Side-chain changes in a minibinder against a Planktothrix agardhii DUF4351 protein

The target was a DUF4351 domain-containing protein from Planktothrix agardhii, possibly a single domain of the full protein. Its site lay on helices and combined small and hydrophobic residues with polar and charged ones.

Target sequence: MTQGRAEGRAEGRAEGRAEGRAEGIEIGQINLIKRQLKRQLGELNQSIEDSLSQLSSEQLSALAEAIFDFSSVGDLSSWLETNCPS

Starting sequence of the 91-residue binder: MDELEREIERLIERIAEILEELEEMLKGYDAYELYGQYQFLRLVFERVRRRYRRERLSRRELRRARRQLRSILRDLKETRREVRRYIRANQ

Here is the predicted structure of the unmutated complex.
């Protein structure tokens, strides 16, 4: 029991670490993209911030390609509606 | 090449240097959020550099590219400071 439990925890920790790595990377990307958008466009409302936090890795890459073409928060909102439908 | 374009070239070189430095510094560490910051900054830099190299940009567009590169450099320096702190805390 104790030995099997320790192995199960080690296996769970390895799986949790892989999920933590992917999650951590996405958090770092989202934090930087939010900072850049705020610098470029001004304050973002909570709905937009929540949408940004839900982006997939592929969507984040696409947003990085488009980010400097936005002139207003409306451009960002339209982009999110087009590329991140609910 | 005029002064605006020279400044843009210097920014591109400086950013590329810091990106290489960050890639090396992050090897062997579980600093996933910092690695994510690095990946994002690399992607946006490559977008700006690609546009600067391939398109004929007006003076206004060149000034915008310079502003964008300065913003990227600022965030890169901050990320580098955070990476240095992380490494010291974990050595």
């Amino acid at each position: 029991m104790t030995q099997g439990r320790a192995e199960g925890r080690a296996e769970g920790r390895a799986e949790g670490r892989a999920e933590g790595r992917a999650e951590g990377i996405e958090i770092g990307q989202i934090n930087l993209i939010k900072r850049q958008l705020k610098r470029q466009l001004g304050e973002l409302n909570q709905s937009i911030e929540d949408s940004l936090s839900q982006l997939s890795s592929e969507q984040l890459s696409a947003l990085a390609e488009a980010i400097f073409d936005f002139s207003s928060v409306g451009d960002l909102s339209s982009w999110l509606e087009t590329n991140c439908p609910s | 090449m005029d002064e605006l374009e020279r400044e843009i070239e210097r920014l591109i070189e400086r950013i590329a240097e810091i990106l290489e430095e960050l890639e090396e510094m992050l090897k062997g560490y579980d600093a996933y959020e910092l690695y994510g910051q690095y990946q994002f900054l690399r992607l946006v830099f490559e977008r700006v550099r690609r546009r600067y190299r391939r398109e004929r940009l007006s003076r206004r567009e060149l000034r915008r590219a310079r502003r964008q590169l300065r913003s990227i450099l600022r965030d890169l320096k901050e990320t580098r400071r955070e990476v240095r702190r992380y490494i010291r805390a974990n050595q």

The binder met the site with its second and third helices. Each reported effect, like each structure, rests on a computer model of the interface and was not measured. Every round was built on and compared with the current lead, initially the starting design. All changes refer to binder positions.

1. The first round tested p.Gln37Leu in the second helix, where the glutamine packed against target Gly28 and Leu32. Computed binding went down. Leucine kept the same partners, so the contacts did not explain the loss, although the position may prefer a polar amide to a branched hydrocarbon. The change was dropped.

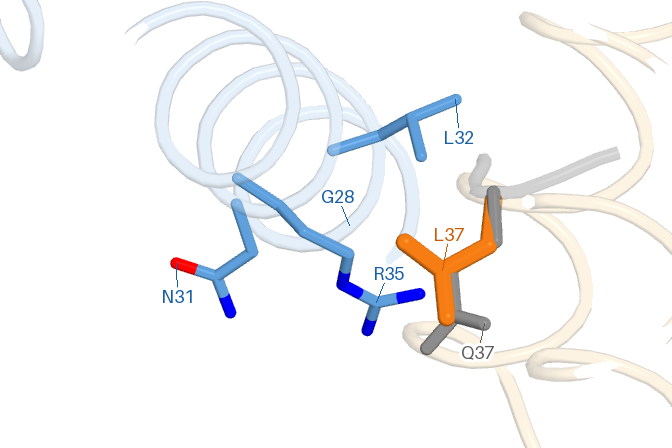
The p.Gln37Leu change beside target Gly28, Asn31, Leu32 and Arg35, with the old side chain gray, the new one orange and target residues blue, as in all close-ups. Each close-up shows one of several predicted models, with close polar atoms joined by dashes; the text goes by what most predictions agree on, which may be fewer bonds.

2. The change p.Gln39Leu replaced a second-helix side chain that hydrogen-bonded to target Gln29. Predicted affinity stayed about the same, and glutamine was retained. Leucine only grazed target Ile25 and Gln29, while binder Leu43 gained packing against target Ala64. The hydrogen bond therefore appeared dispensable.

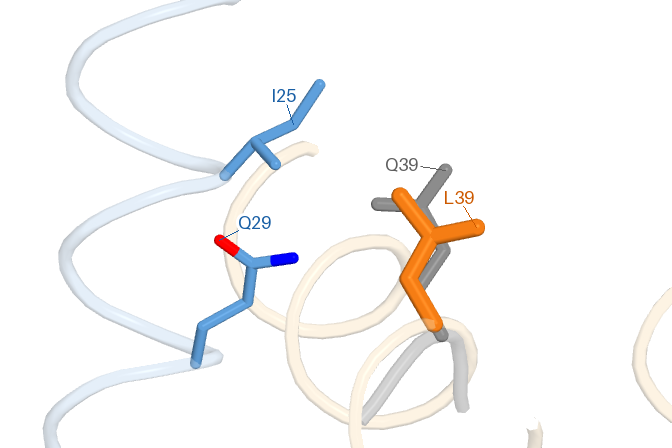
The p.Gln39Leu change with target Ile25 and Gln29.

3. This round combined p.Phe40His + p.Arg50Met, both in the second helix. Phe40 lay against target Gln29, Leu32, Ile33, Gln36 and Ala64, and Arg50 formed a salt bridge with target Glu65. The pair ranked level with the current lead and was not kept. Histidine held only Gln29, Leu32 and Ile33, and methionine had no stable partner. New contacts, including a salt bridge from binder Arg64 to target Asp69, may have offset the losses.

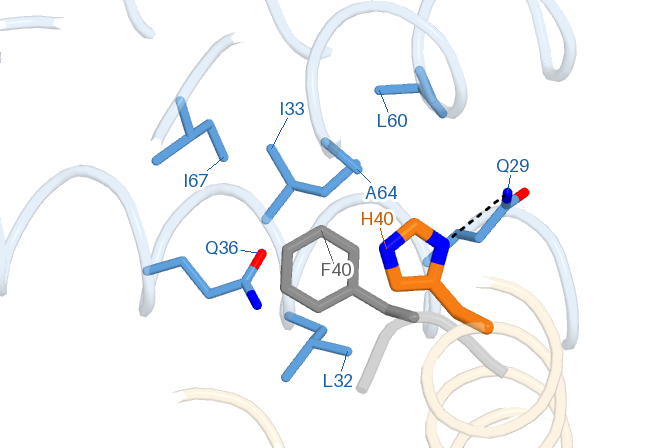
The p.Phe40His change among target Gln29, Leu32, Ile33, Gln36, Leu60, Ala64 and Ile67.

4. In the third helix, p.Arg74Thr removed a positive charge close to target Arg39. The predicted effect was neutral, so arginine stayed. Threonine made no lasting target contact, which suggested that the like-charge pairing had cost little.

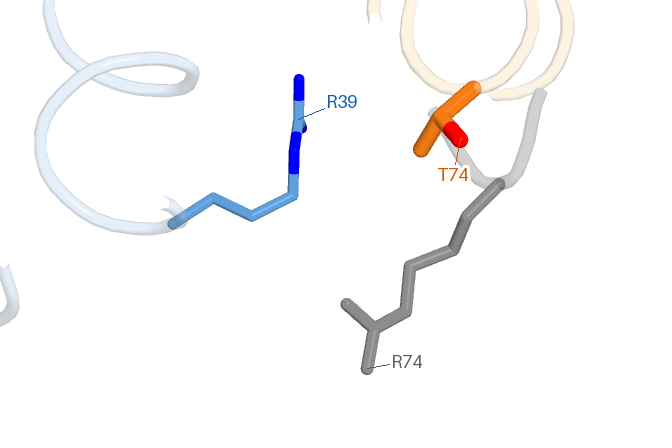
The p.Arg74Thr change near target Arg39.

5. The change p.Tyr32Phe took the hydroxyl from a second-helix ring resting on target Gly20, Arg21 and Gly24. Computed binding held steady, and the current lead stood. Phenylalanine still covered Arg21 and Gly24, implying that neither the hydroxyl nor the Gly20 contact mattered much.

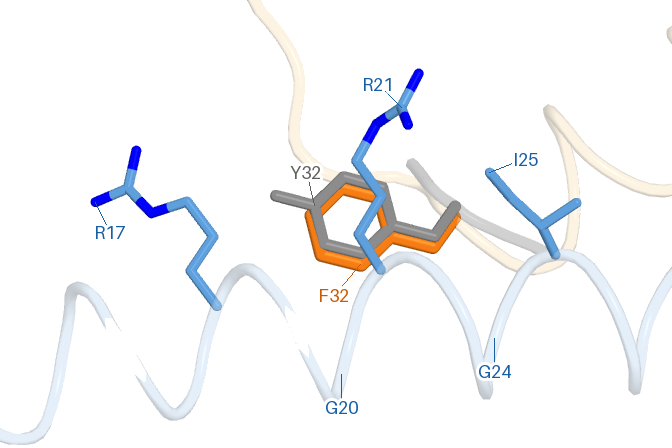
The p.Tyr32Phe change with target Arg17, Gly20, Arg21, Gly24 and Ile25.

6. Next came p.Glu33Met, at a neighbouring residue that packed on target Gly24 and Ile27. The modelled interface neither improved nor deteriorated, and the change was set aside. Methionine retained only Ile27, and a more hydrophobic chain evidently offered no net advantage here.

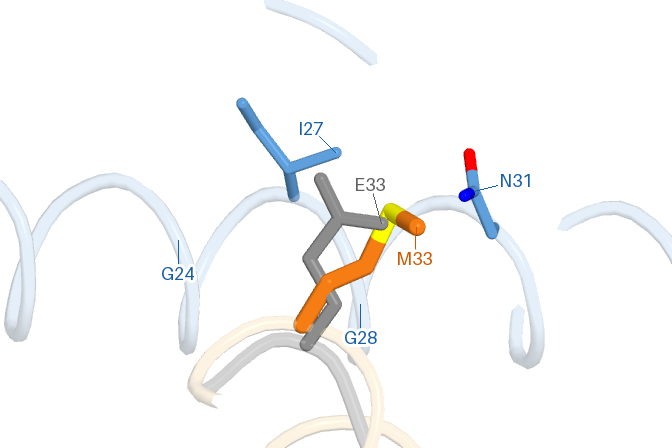
The p.Glu33Met change with target Gly24, Ile27, Gly28 and Asn31.

7. The pair p.Gly36Gln + p.Gln39Ser altered a binder glycine in faint contact with target Ile25, Gly28 and Gln29, along with the hydrogen-bond partner of Gln29. The variant ranked worse and was discarded. The new glutamine packed on Ile25, binder Tyr35 lost that residue, and serine had no stable contact. A side chain at position 36 may have crowded the closely apposed helices, but neither change was tested alone.

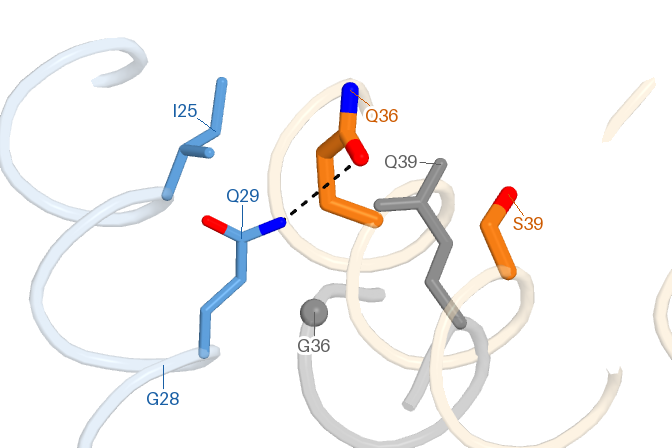
The p.Gly36Gln + p.Gln39Ser changes with target Ile25, Gly28 and Gln29.

8. With p.Phe40Met, a flexible chain replaced the ring lying on target Gln29, Leu32, Ile33, Gln36 and Ala64. Predicted affinity increased, and the variant became the current lead. Methionine kept Gln29 and Leu32 and reached Leu60 and Ser61, probably fitting between the target helices more easily than a rigid ring. Binder Glu78 and Glu82 also engaged target Arg35, while binder Arg47 lost some polar contacts.

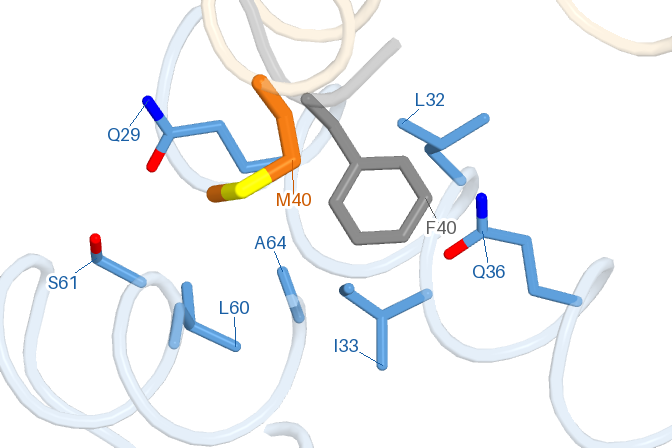
The p.Phe40Met change among target Gln29, Leu32, Ile33, Gln36, Leu60, Ser61 and Ala64.

9. On the Met40 background, p.Glu33Gln neutralised the side chain lying against target Gly24 and Ile27. Computed binding was essentially unchanged, and glutamate remained. Glutamine made the same contacts, so the charge seemed unimportant.

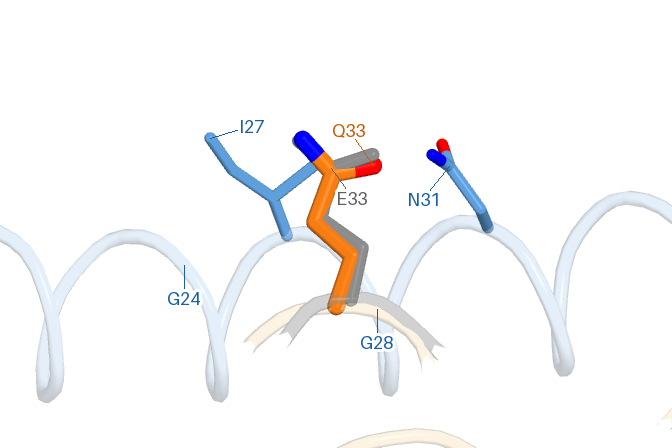
The p.Glu33Gln change with target Gly24, Ile27, Gly28 and Asn31.

10. The change p.Thr79Tyr enlarged a third-helix residue that only brushed target Arg35. The modelled interface deteriorated, and threonine was kept. Tyrosine found no stable partner, and packing was lost between binder Asp75 and target Leu32, binder Glu78 and target Arg35, and binder Met40 and target Ser61. The bulky ring may have disturbed the seating of the helices.

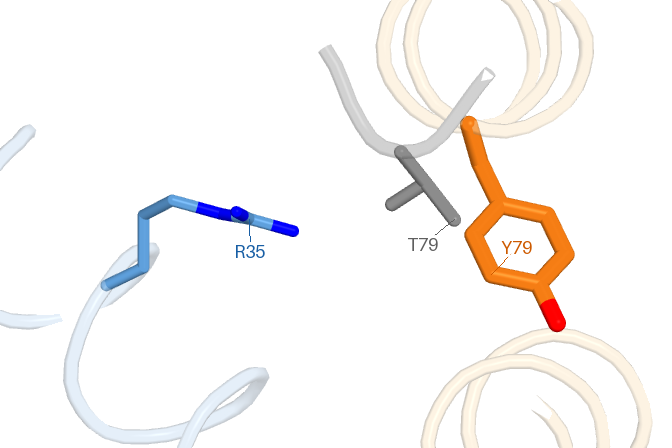
The p.Thr79Tyr change near target Arg35.

11. This round joined p.Tyr32Ile + p.Gln39Ala. The tyrosine now rested on target Arg21 and Gly24, and the glutamine bonded to target Gln29. Predicted affinity showed no clear shift, and neither change was adopted. Isoleucine kept both partners and added Ile25, alanine made no lasting contact, and binder Asp30 formed a salt bridge with target Arg21. Both positions appeared permissive.

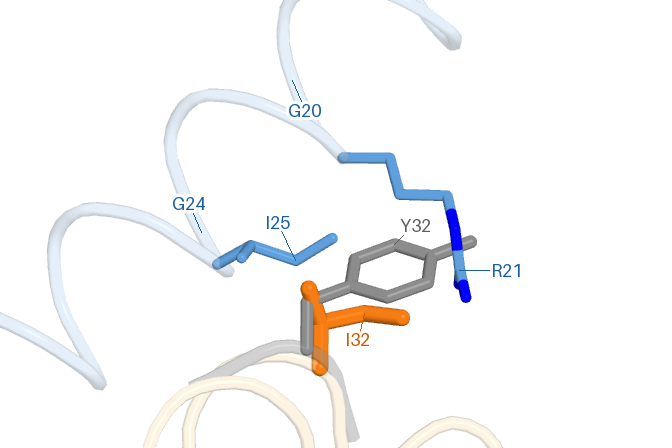
The p.Tyr32Ile change with target Gly20, Arg21, Gly24 and Ile25.

12. In the second helix, p.Val44Met lengthened a residue that by now scarcely reached target Ala64 and Phe68. Computed binding went up, making this variant the current lead. Methionine packed against target Leu32, Ile33, Gln36, Ala64, Ile67 and Phe68, apparently filling a largely hydrophobic groove too deep for valine. Binder Arg47 and Arg50 also regained polar contacts with target Glu65.

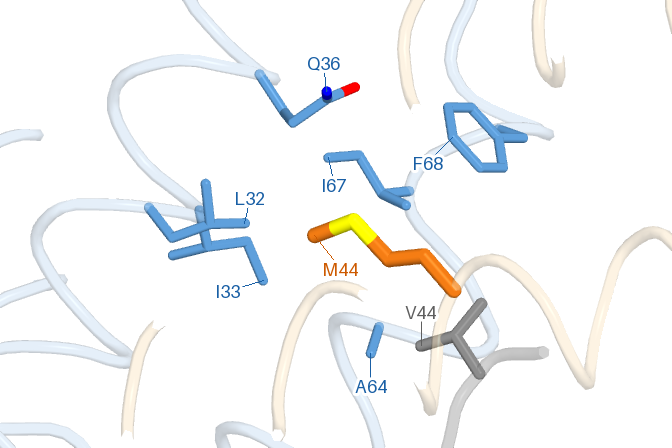
The p.Val44Met change among target Leu32, Ile33, Gln36, Ala64, Ile67 and Phe68.

13. The changes p.Leu43Ile + p.Glu78Arg were made together. Leu43, in the second helix, packed on target Ser61 and Ala64, while Glu78, in the third, had only marginal contact with target Arg35. The predicted effect was positive, and both entered the current lead. Isoleucine added packing on Glu65, and arginine lay against Arg35 despite their like charges. This packing may have outweighed the loss of salt bridges from binder Arg47 and Arg51, but the gain could not be assigned to either change.

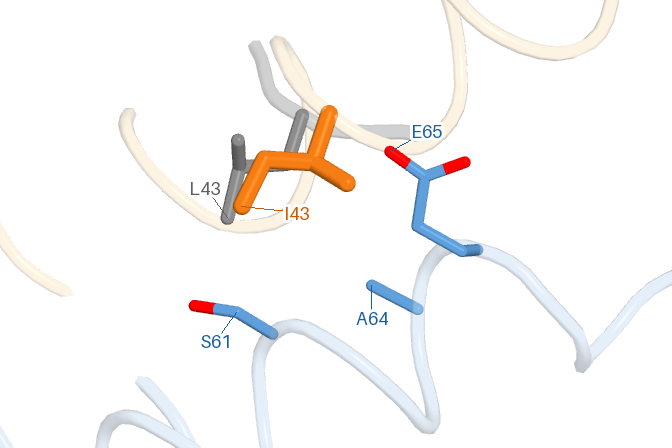
The p.Leu43Ile change with target Ser61, Ala64 and Glu65.

14. The change p.Met44Phe put a ring in place of the chain that now contacted target Gln36, Ala64, Ile67 and Phe68. The variant ranked about equal, so methionine stayed. Phenylalanine additionally reached Leu32 and Ile33, but binder Met40 lost target Leu60 and binder Ser71 lost its hydrogen bonds to target Gln36. The groove seemed to accept either large hydrophobic residue.

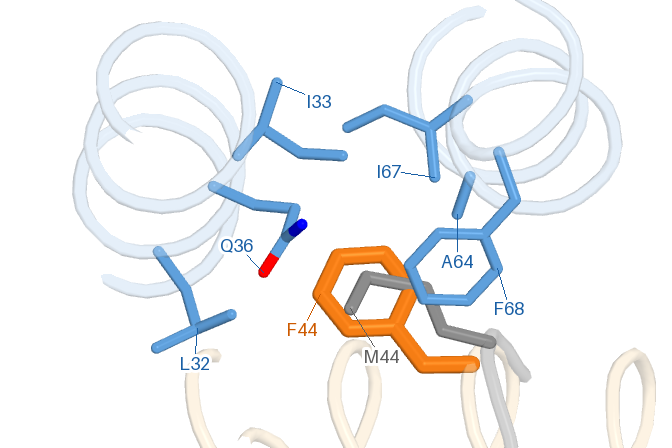
The p.Met44Phe change among target Leu32, Ile33, Gln36, Ala64, Ile67 and Phe68.

15. The next pair was p.Gln39Asn + p.Asp75Leu. Binder Gln39 bonded to target Gln29, while Asp75, in the third helix, packed on target Leu32, hydrogen-bonded to Gln36 and formed a salt bridge with Arg39. Computed binding barely moved, and the pair was not carried forward. Asparagine preserved the Gln29 bond. Leucine packed on Leu32, Arg35 and Gln36, possibly compensating for the lost polar contacts.

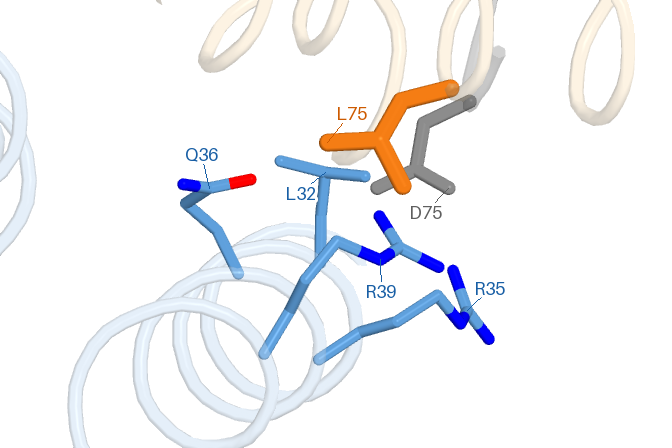
The p.Asp75Leu change with target Leu32, Arg35, Gln36 and Arg39.

16. The change p.Glu33Gln was tested again on the updated lead, where glutamate still touched target Gly24 and Ile27. Once more the predicted effect was neutral, and glutamate was retained. Both contacts persisted, supporting the view that this charge contributed little.

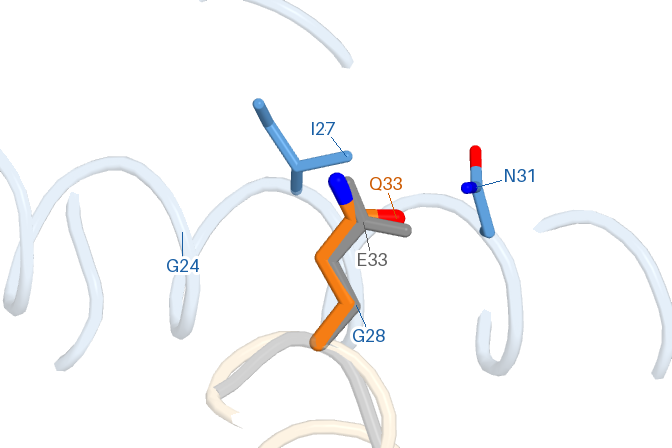
The p.Glu33Gln change beside target Gly24, Ile27, Gly28 and Asn31.

17. In p.Gln37Tyr + p.Asp75Lys, the replaced glutamine had packed on target Gly28 and Leu32, and the aspartate had engaged target Leu32, Gln36 and Arg39. Predicted affinity decreased sharply, and the variant was rejected. No reliable binding arrangement emerged, so new contacts could not be assigned. Tyrosine may have been too bulky opposite Gly28, and lysine would have brought a positive charge toward target Arg35 and Arg39. Either change, or both, could have been responsible.

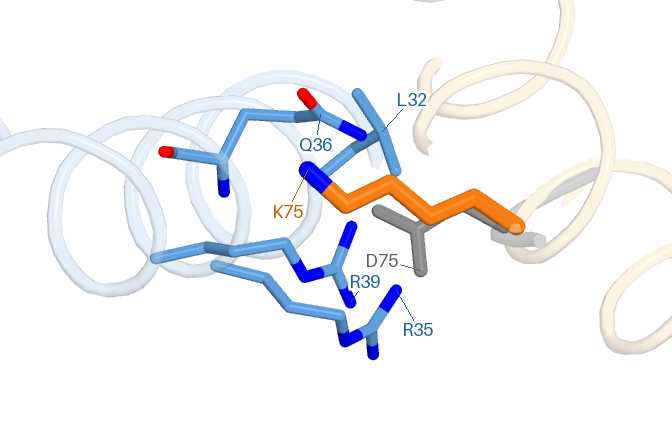
The p.Asp75Lys change, with the variant laid onto the earlier design's pose, beside target Leu32, Arg35, Gln36 and Arg39.

18. The change p.Tyr35Phe removed the hydroxyl from a second-helix residue packed against target Ile25. The modelled interface was no better or worse, and tyrosine remained. Phenylalanine made the same contact, which presumably depended on the ring alone.

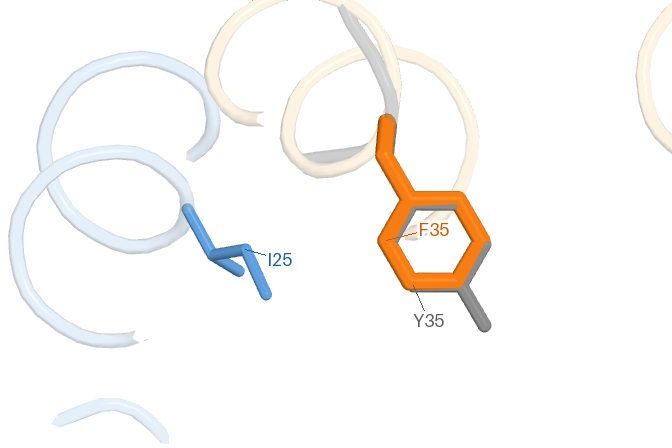
The p.Tyr35Phe change with target Ile25.

19. This round paired p.Gln37Asn + p.Arg47Gln in the second helix. Gln37 lay on target Gly28 and Leu32, and Arg47 packed on target Glu65 and hydrogen-bonded to its backbone. Computed binding stayed level, and neither change was kept. Asparagine packed on Leu32 and bonded to the Gly28 backbone, consistent with an amide suiting this position. Glutamine kept only the packing on Glu65, while binder Arg51 gained a salt bridge with target Asp69.

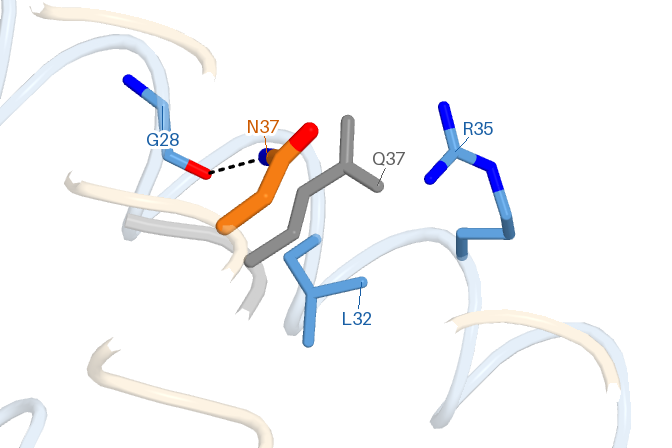
The p.Gln37Asn change with target Gly28, Leu32 and Arg35.

The best design overall came from round 13 and carried p.Phe40Met + p.Leu43Ile + p.Val44Met + p.Glu78Arg. It ranked far better than the starting design, and its interface was predicted with confidence.

Final sequence: MDELEREIERLIERIAEILEELEEMLKGYDAYELYGQYQMLRIMFERVRRRYRRERLSRRELRRARRQLRSILRDLKRTRREVRRYIRANQ

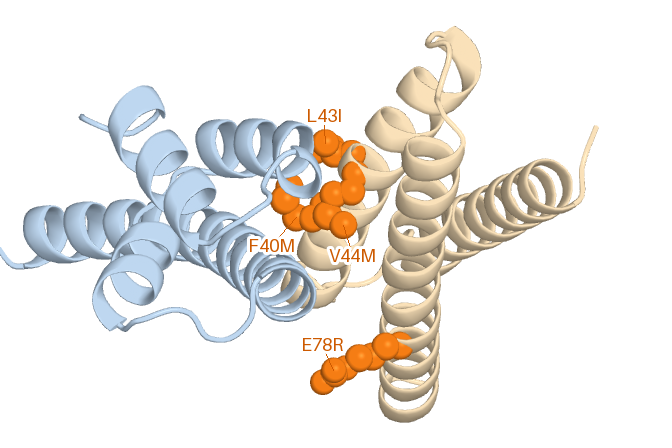
The whole final complex, with the target pale blue, the binder pale orange and the side chains that differ from the start shown as orange spheres.

For this target, the predictions favored a hydrophobic centre on the binder's second helix. Position 40 did best with flexible methionine against target Gln29, Leu32 and Leu60. Position 44 called for a large hydrophobic side chain, methionine or phenylalanine, reaching target Ala64, Ile67 and Phe68. Isoleucine at 43 and arginine at 78 were favored as a pair. Beside this centre, position 37 suited an amide, glutamine or asparagine, facing target Gly28 and Leu32.

On the third helix, binder Ser71 and Asp75 supplied polar contacts to target Gln36 and Arg39, although leucine at 75 was tolerated in a paired change. Binder positions 32, 33, 35, 39 and 74 accepted substitutions without predicted gain. The predictions argued against leucine at 37, tyrosine at 79, glutamine at 36 combined with serine at 39, and most strongly tyrosine at 37 combined with lysine at 75.